User: The target is a Tol-pal system-associated acyl-CoA thioesterase from a Gammaproteobacteria bacterium, and an arginine near its N terminus stands out at the site. What does the starting antibody Fv do with it?

The target sequence is: MSKVHRCRDLDIFVFVEDTDFQGIVYHANYLKYFERARSSCLKDLDISQSEEIAVGKVFIIKTINIEFVKPAKIEDNLVVSSEIEYSSNARLFFHQQIKRKESDDIICSGKVEVCFYDQNKDKPVAFPKKLLKVFKNE

The starting Fv is: VH: QVQLVQSGAEVKKPGSSVKVSCKASGYIFDEDKTHWVRQAPGQGLEWMGWIKLGSGTTQYNEKFKGRVTITADKSTSTAYMELSSLRSEDTAVYYCARPGIRTTYWGQGTTVTVSS VL: DIQMTQSPSSLSASVGDRVTITCKASQNIYKLLAWYQQKPGKAPKSLISSNGNLQSGVPSRFSGSGSGTDFTLTISSLQPEDFATYFCQQQYDSRLTFGQGTKVEIK

Structure prediction before any mutation:
């Protein structure tokens, strides 16, 4: 059985700056919403990306698969839900979904493959122990 | 890693009511829905309704004409489904289910038999 | 409500056969379709979500394809443990609807 950690939901309000001339969220901005949710999840697990960057280590995206279902529009209230699936000490998948809060409409969903990279050694390395502990708890 | 444990089997007479519980363990999000779905012998799955634990908001299948009431006790992470004015055709296995992002979590099912 | 029409209602197959089950939605549901396996006396087991996301612990012989209204579950080489009933379910609308099921029996 694979181990999964459910992240806290992240609320997003759609501002004018997120939308194109039609008032519809530009597709690339959903990736930014996903990123905010992943960053918030790591913060909730007491993982400081700025501290990791200071020692030359970063989380990087290897692949993203995303399905656009319905557009979000200006002033929508969105919820980003995320789960982390453990694959190995060097590979995690974030399963993420965005819904419109009021209608419960699915806006988009995605699967994000993440690894942890040591810039000084120029190679992937194992994730921080704080993150891996979530999947190895007794 | 949500686990759903339902109350035990029940035998009921026509005209009575049944209340089935579904206790969730693991981390529970207030905005997630707990659904109730039933399956009569040899039949498919039939959706009855859902509740959001946090707000208590519900939606019901109109087929049951107000005979179904879904409630929740947030302090115990338990959802309840009550079906009143029971008929023989209400004989079924009743499931609770919680859709997740990757998978749907199902309770083990509760057999309700309605016979005179 | 979104109607899910599943076919066939039953089929007989031998171990090693390729099995194909279809599911048709009454409206566009994009790729938002789940497949379940159910054995007698057990709750449904999730096989595939979002019409392509194989659940953990599910053998790779199971695959889902299609989008929009027409969907297919394929078992590439049927195994003895695969004799069960299979259901599709749309994940588009919170008012859940299911296919009527396909019983896969040993020939």
């Amino acid at each position: 059985m694979s181990k999964v950690h459910r992240c806290r939901d992240l609320d997003i309000f759609v501002f004018v700056e997120d939308t194109d001339f039609q008032g519809i969220v530009y597709h690339a901005n959903y990736l930014k919403y996903f990123e905010r949710a992943r960053s918030s999840c790591l913060k909730d697990l007491d993982i400081s990306q700025s501290e990791e960057i200071a020692v030359g280590k970063v989380f990087i995206i290897k692949t993203i698969n995303i399905e656009f279902v319905k557009p979000a529009k200006i002033e929508d209230n969105l919820v980003v839900s995320s789960e982390i699936e453990y694959s190995s000490n060097a590979r995690l998948f974030f399963h993420q979904q965005i819904k419109r809060k009021e209608s419960d409409d699915i806006i988009c969903s995605g699967k994000v493959e993440v690894c942890f990279y040591d810039q000084n050694k120029d190679k992937p390395v194992a994730f921080p122990k704080k993150l891996l502990k979530v999947f190895k708890n007794e | 890693q949500v686990q759903l444990v339902q109350s035990g089997a029940e035998v009921k007479k026509p005209g009575s009511s049944v209340k089935v519980s579904c206790k969730a363990s693991g981390y529970i999000f207030d905005e997630d829905k707990t659904h109730w779905v039933r399956q009569a012998p040899g039949q498919g799955l039939e959706w009855m309704g859902w509740i959001k634990l946090g707000s208590g908001t519900t939606q019901y299948n109109e087929k049951f004409k107000g005979r179904v009431t879904i409630t929740a006790d947030k302090s115990t992470s338990t959802a309840y489904m009550e079906l009143s004015s029971l008929r023989s055709e209400d004989t079924a296995v009743y499931y609770c289910a919680r859709p997740g992002i990757r998978t749907t979590y199902w309770g083990q099912g509760t057999t309700v038999t309605v016979s005179s | 409500d979104i109607q899910m029409t599943q076919s066939p209602s039953s089929l007989s197959a031998s171990v090693g056969d390729r099995v194909t089950i279809t599911c048709k939605a009454s409206q566009n549901i994009y790729k938002l379709l789940a497949w379940y396996q159910q054995k007698p006396g057990k709750a449904p087991k999730s096989l595939i979500s979002s019409n392509g996301n194989l659940q953990s612990g599910v053998p790779s012989r199971f695959s889902g394809s299609g989008s929009g209204t027409d969907f297919t579950l394929t078992i590439s080489s049927l195994q003895p443990e695969d004799f069960a009933t299979y259901f599709c379910q749309q994940q588009y609308d919170s008012r859940l609807t299911f296919g009527q099921g396909t019983k896969v029996e040993i020939k």

Expert: That arginine, R6, packs against HC F29 and HC I101 and forms a salt bridge with HC D32. HC and LC mark the heavy and light chains, each numbered sequentially; residues without either label are the target's. All structures and binding effects here are computed, not measured.

User: What does HC D32L do?

Expert: It is predicted to destabilize the complex strongly. Leucine cannot form aspartate's salt bridge with R6, but the mutant has no reliable modelled pose, so the cause is uncertain.

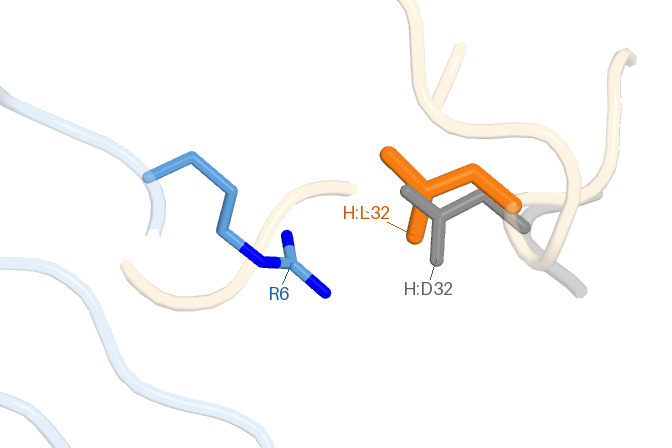
HC D32L is shown near R6, with the old side chain gray, the new one orange and target residues blue. Throughout, dashed lines are the polar contacts of just the one model drawn; the text counts only contacts that most of the models share.

User: What about HC G100E with LC L32R and LC S94F?

Expert: The calculation disfavors this mutant. HC E100 gains a salt bridge with R6, while LC F94 finds no lasting contact. LC R32 trades leucine's packing on V69 for I106 and a hydrogen bond to S109. A charge may suit that largely nonpolar patch poorly, though no change is isolated.

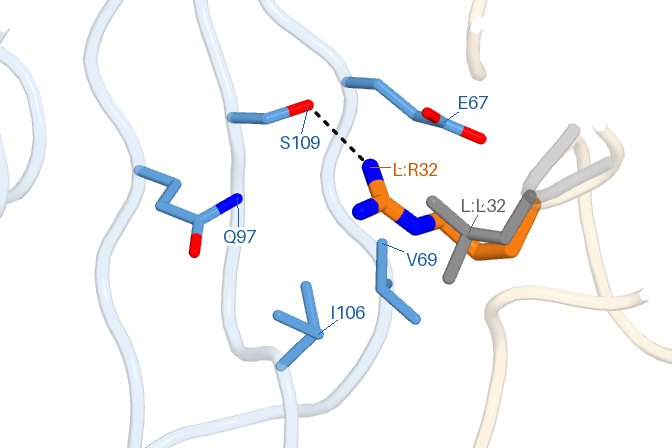
LC L32R is shown with V69, I106 and S109.

User: And HC E31N with LC L32F?

Expert: The pair is predicted to be beneficial and gives the best design so far. HC N31 packs on V79, where glutamate only grazed D9, a like charge. LC F32 keeps V69 and adds I106 and S109, plausibly because the ring spans more surface. Either change could be responsible.

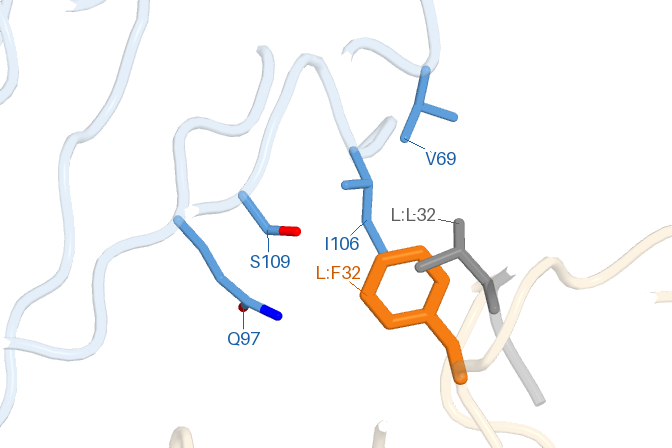
LC L32F is shown with V69, I106 and S109.

User: From there, what do HC F29Y, HC I101V and LC F32G do?

Expert: They are predicted to destabilize the complex, and the pose moves. HC Y29 hydrogen-bonds to the R6 backbone but loses C7 and R8, while HC V101 keeps isoleucine's contacts and adds H95 and Q96. Glycine gives up all the packing of LC F32, a plausible cost.

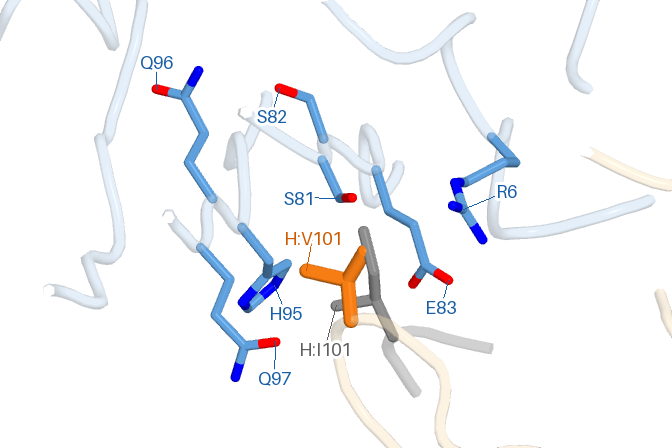
HC I101V is shown with R6, S81, S82, E83 and H95.

User: How does HC R102I fare?

Expert: It is strongly favored by the calculation and is carried forward. In the best design so far, arginine packs only on H95. Isoleucine adds V4, E83 and E85, plus a backbone hydrogen bond to E83, and HC I101 now reaches Q96 and Q97. Despite the nearby glutamates, a compact nonpolar side chain apparently fits these strands better than a long cation.

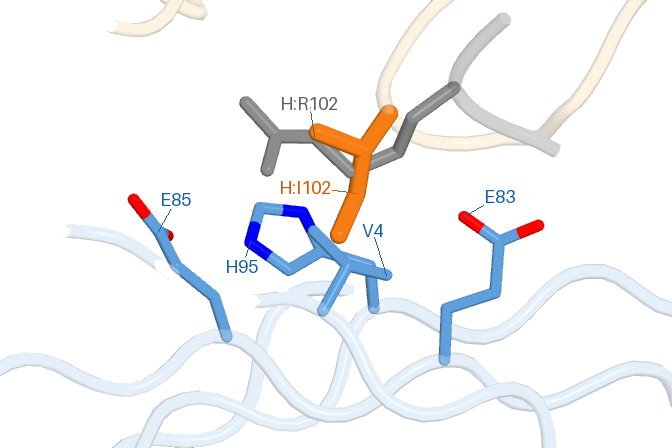
HC R102I is shown with V4, E83, E85 and H95.

User: What about HC R98K and LC Y30F?

Expert: Together they are predicted to be neutral, so neither is kept. HC R98 sits near the like-charged R6, whereas lysine makes no stable contact. LC F30 retains V69 but loses E67 and tyrosine's hydrogen bond to the V69 backbone. Small effects may cancel.

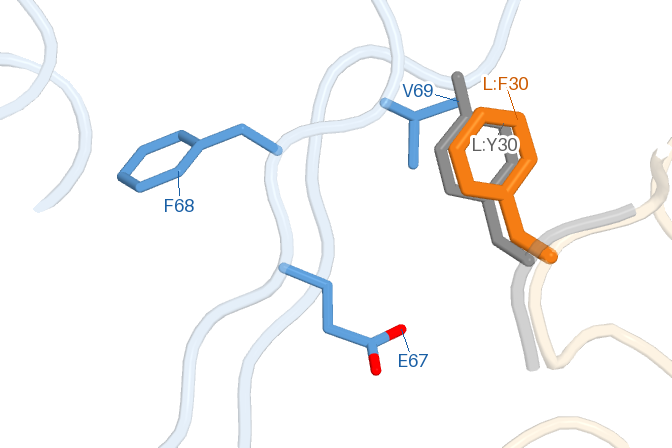
LC Y30F is shown with E67, F68 and V69.

User: And HC F29H, LC Y30W and LC F32L?

Expert: The calculation shows no clear preference. HC H29 keeps R6 but loses C7 and R8. LC W30 still covers E67 and V69 without the hydrogen bond, and LC L32 retains only I106. A new hydrogen bond from LC N53 to K111 may offset the thinner packing.

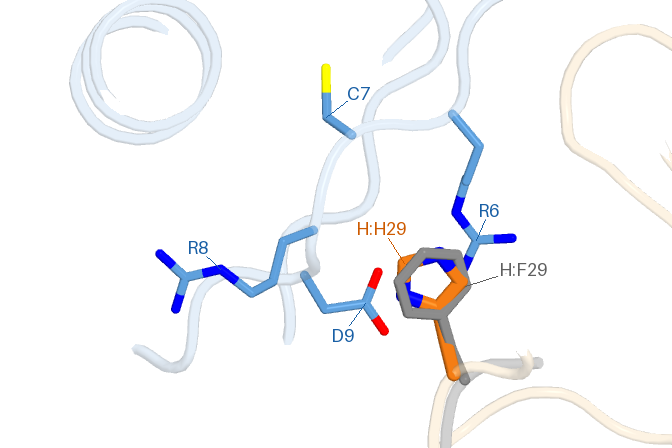
HC F29H is shown with R6, C7, R8 and D9.

User: What happens with HC I101G and LC Y92S?

Expert: This mutant is predicted to be deleterious. HC G101 preserves the backbone hydrogen bond to E83 but loses all packing on S81–E83 and H95–Q97. LC S92 loses V69 and only brushes I106. Both changes remove nonpolar surface, so either could account for it.

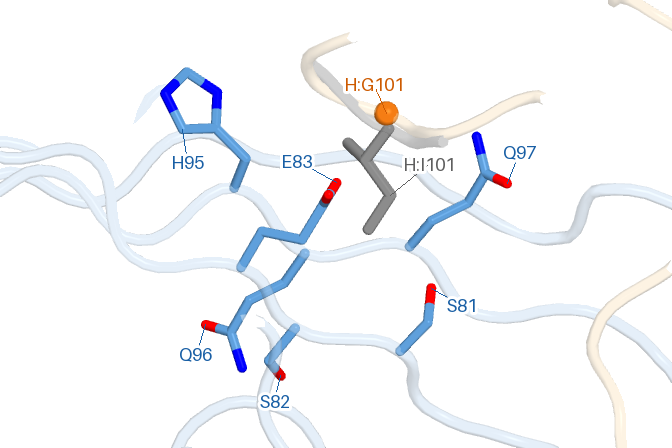
HC I101G is shown with S81–E83 and H95–Q97.

User: What of HC R98Q, HC I102Y and LC F32W?

Expert: The calculation strongly disfavors them. HC Q98 moves out of contact with R6, HC Y102 swaps packing on E83 for a hydrogen bond to E85, and LC W32 keeps phenylalanine's partners. New polar contacts also appear elsewhere, so the contacts do not explain the result; the larger rings may fit poorly.

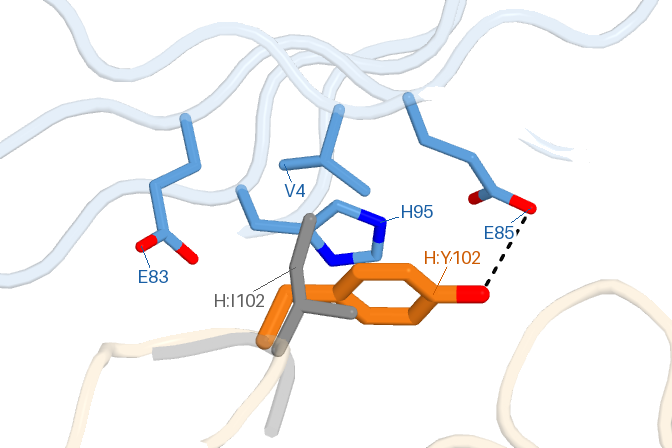
HC I102Y is shown with V4, E83, E85 and H95.

User: And HC I102N with LC Y92M?

Expert: These are predicted to destabilize the complex. HC N102 keeps H95 and the backbone hydrogen bond but stops packing on V4, E83 and E85, and HC I101 loses Q96 and Q97. LC M92 only skims V69. A polar amide probably replaces isoleucine poorly, though both changes may contribute.

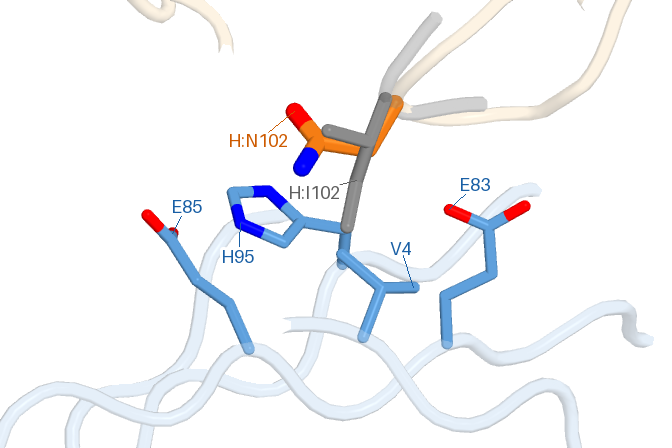
HC I102N is shown with V4, E83, E85 and H95.

User: How about HC F29T, HC D32Y and LC Y30F?

Expert: The combination is predicted to be neutral. HC T29 loses its packing on R6, C7 and R8, and LC F30 keeps E67 and V69 without the hydrogen bond. HC Y32 replaces the R6 salt bridge with packing, so that bridge appears dispensable here, perhaps because a ring can lie against arginine.

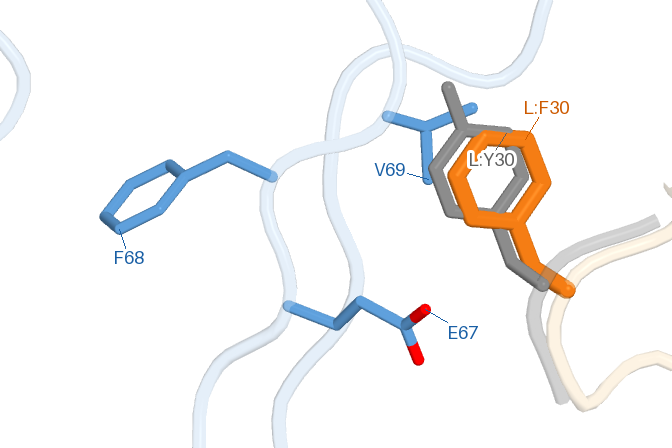
LC Y30F is shown with E67, F68 and V69.

User: What do HC T57K, HC G100E and LC N51Y do?

Expert: They are predicted to stabilize the complex, and all are carried forward. Each replaces a residue with little or no contact. HC K57 hydrogen-bonds to the E102 backbone, and HC E100 forms a salt bridge with R6, despite lying near E83. LC Y51 packs on E67 and S109 and hydrogen-bonds to E67. HC G100E also appeared in a disfavored mutant, so its own share is unclear.

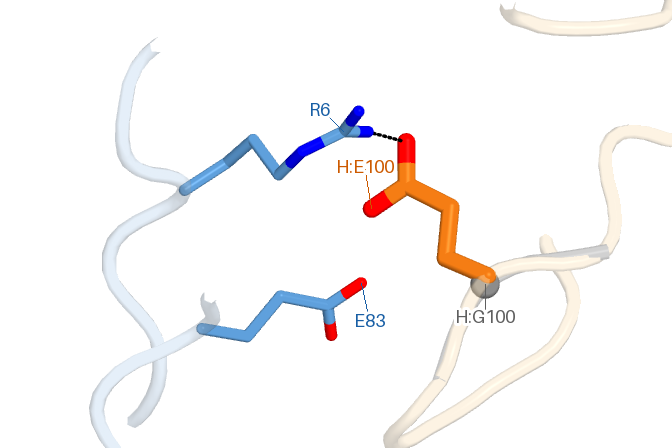
HC G100E is shown with R6 and E83.

User: And HC K52R, LC Y51A and LC N53F?

Expert: Their predicted effect is neutral, leaving the best design so far unchanged. HC R52 keeps the D104 salt bridge and adds a hydrogen bond to the K101 backbone. LC A51 loses E67 and S109, while the previously marginal LC position 53 now packs on E85 and H95. One ring may compensate for the other.

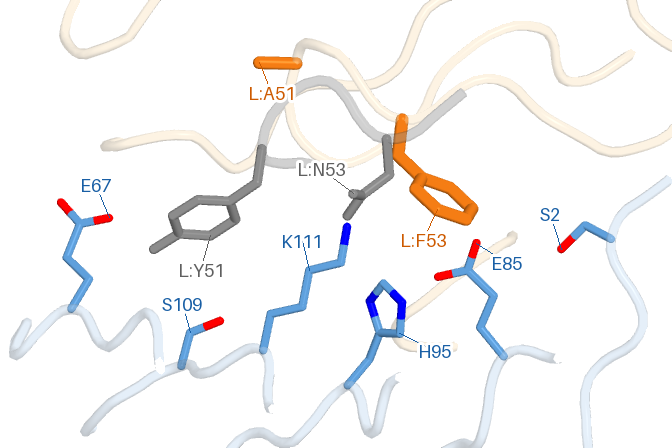
LC N53F and LC Y51A are shown with E67, E85, H95 and S109.

User: What about HC N31V with LC Y92P?

Expert: The pair is predicted to be strongly deleterious. HC V31 still packs on V79 but cannot make asparagine's hydrogen bond to D9. LC P92 leaves V69, and LC Y30 loses its hydrogen bond there. Proline may distort the loop, but its effect is not isolated.

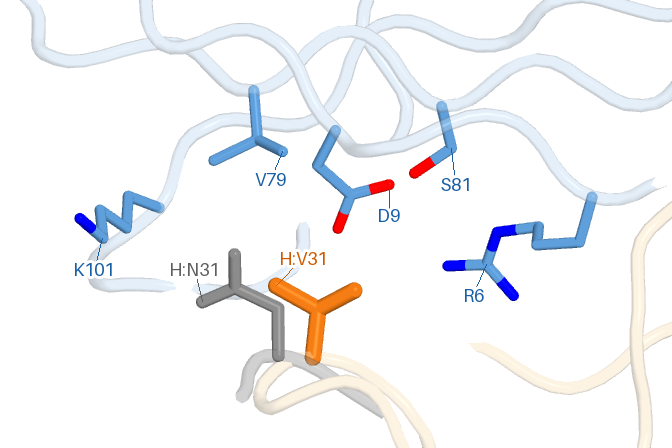
HC N31V is shown with D9 and V79.

User: And HC I102L with LC Y92F?

Expert: The calculation neither favors nor disfavors them. HC L102 keeps V4, H95 and the backbone hydrogen bond while losing packing on E83 and E85, and LC F92 stays on V69. The hydrogen bonds from HC N31 and LC Y30 vanish here too, suggesting that their loss alone does not explain the previous result.

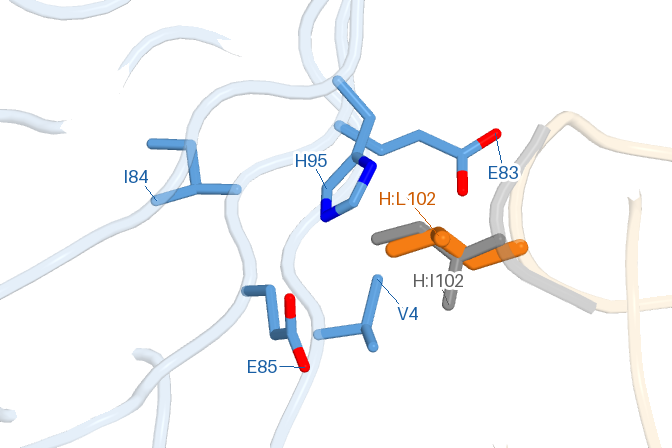
HC I102L is shown with V4, E83, E85 and H95.

User: How do HC D32N and LC Y30E fare?

Expert: They are disfavored by the calculation. HC N32 reduces the R6 salt bridge to a hydrogen bond. LC E30 loses tyrosine's packing and hydrogen bond and puts a negative charge near E67, which also loses its hydrogen bond from LC Y51. Either change could be costly.

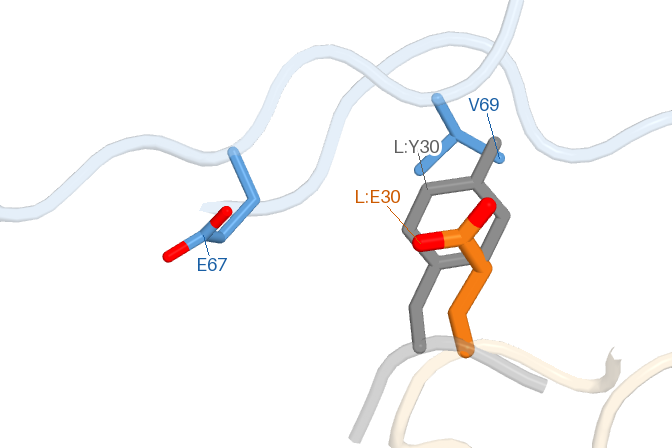
LC Y30E is shown with E67 and V69.

User: Which design is best overall, and what does this target want?

Expert: The best carries HC E31N, HC T57K, HC G100E, HC R102I, LC L32F and LC N51Y. It is strongly favored over the start, with a confidently modelled interface.

Its sequence is: VH: QVQLVQSGAEVKKPGSSVKVSCKASGYIFDNDKTHWVRQAPGQGLEWMGWIKLGSGKTQYNEKFKGRVTITADKSTSTAYMELSSLRSEDTAVYYCARPEIITTYWGQGTTVTVSS VL: DIQMTQSPSSLSASVGDRVTITCKASQNIYKFLAWYQQKPGKAPKSLISSYGNLQSGVPSRFSGSGSGTDFTLTISSLQPEDFATYFCQQQYDSRLTFGQGTKVEIK

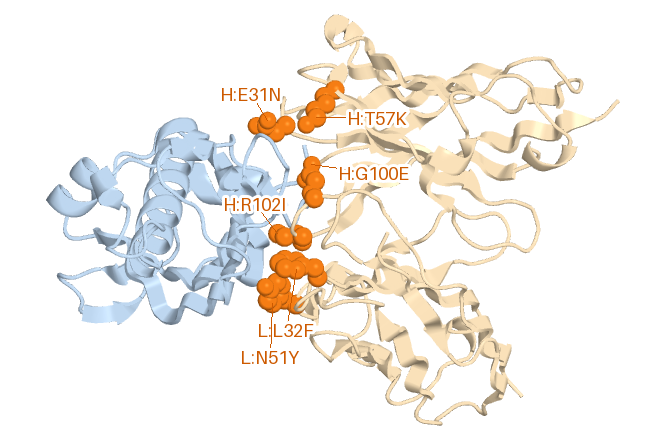
The final complex is shown with the target pale blue, the binder pale orange and changed side chains as orange spheres.

Expert: The predictions favor branched nonpolar side chains at HC 101 and HC 102, covering the strands around E83 and H95. Isoleucine at HC 102 is the clearest gain, and leucine appears tolerated. Around V69, they favor aromatics at LC 30 and LC 92, and phenylalanine at LC 32, although leucine there passes in one combination.

R6 is met by acids at HC 32 and HC 100, with tyrosine an apparent alternative at HC 32, while HC 29 accepts varied side chains. Lysines at HC 33 and HC 52 pair with D104.

The clearest change to avoid is HC D32L. On the weaker evidence of combined changes, the predictions also discourage glycine at HC 101 or LC 32, asparagine or tyrosine at HC 102, charges at LC 30 or LC 32, and replacing the ring at LC 92, especially with proline.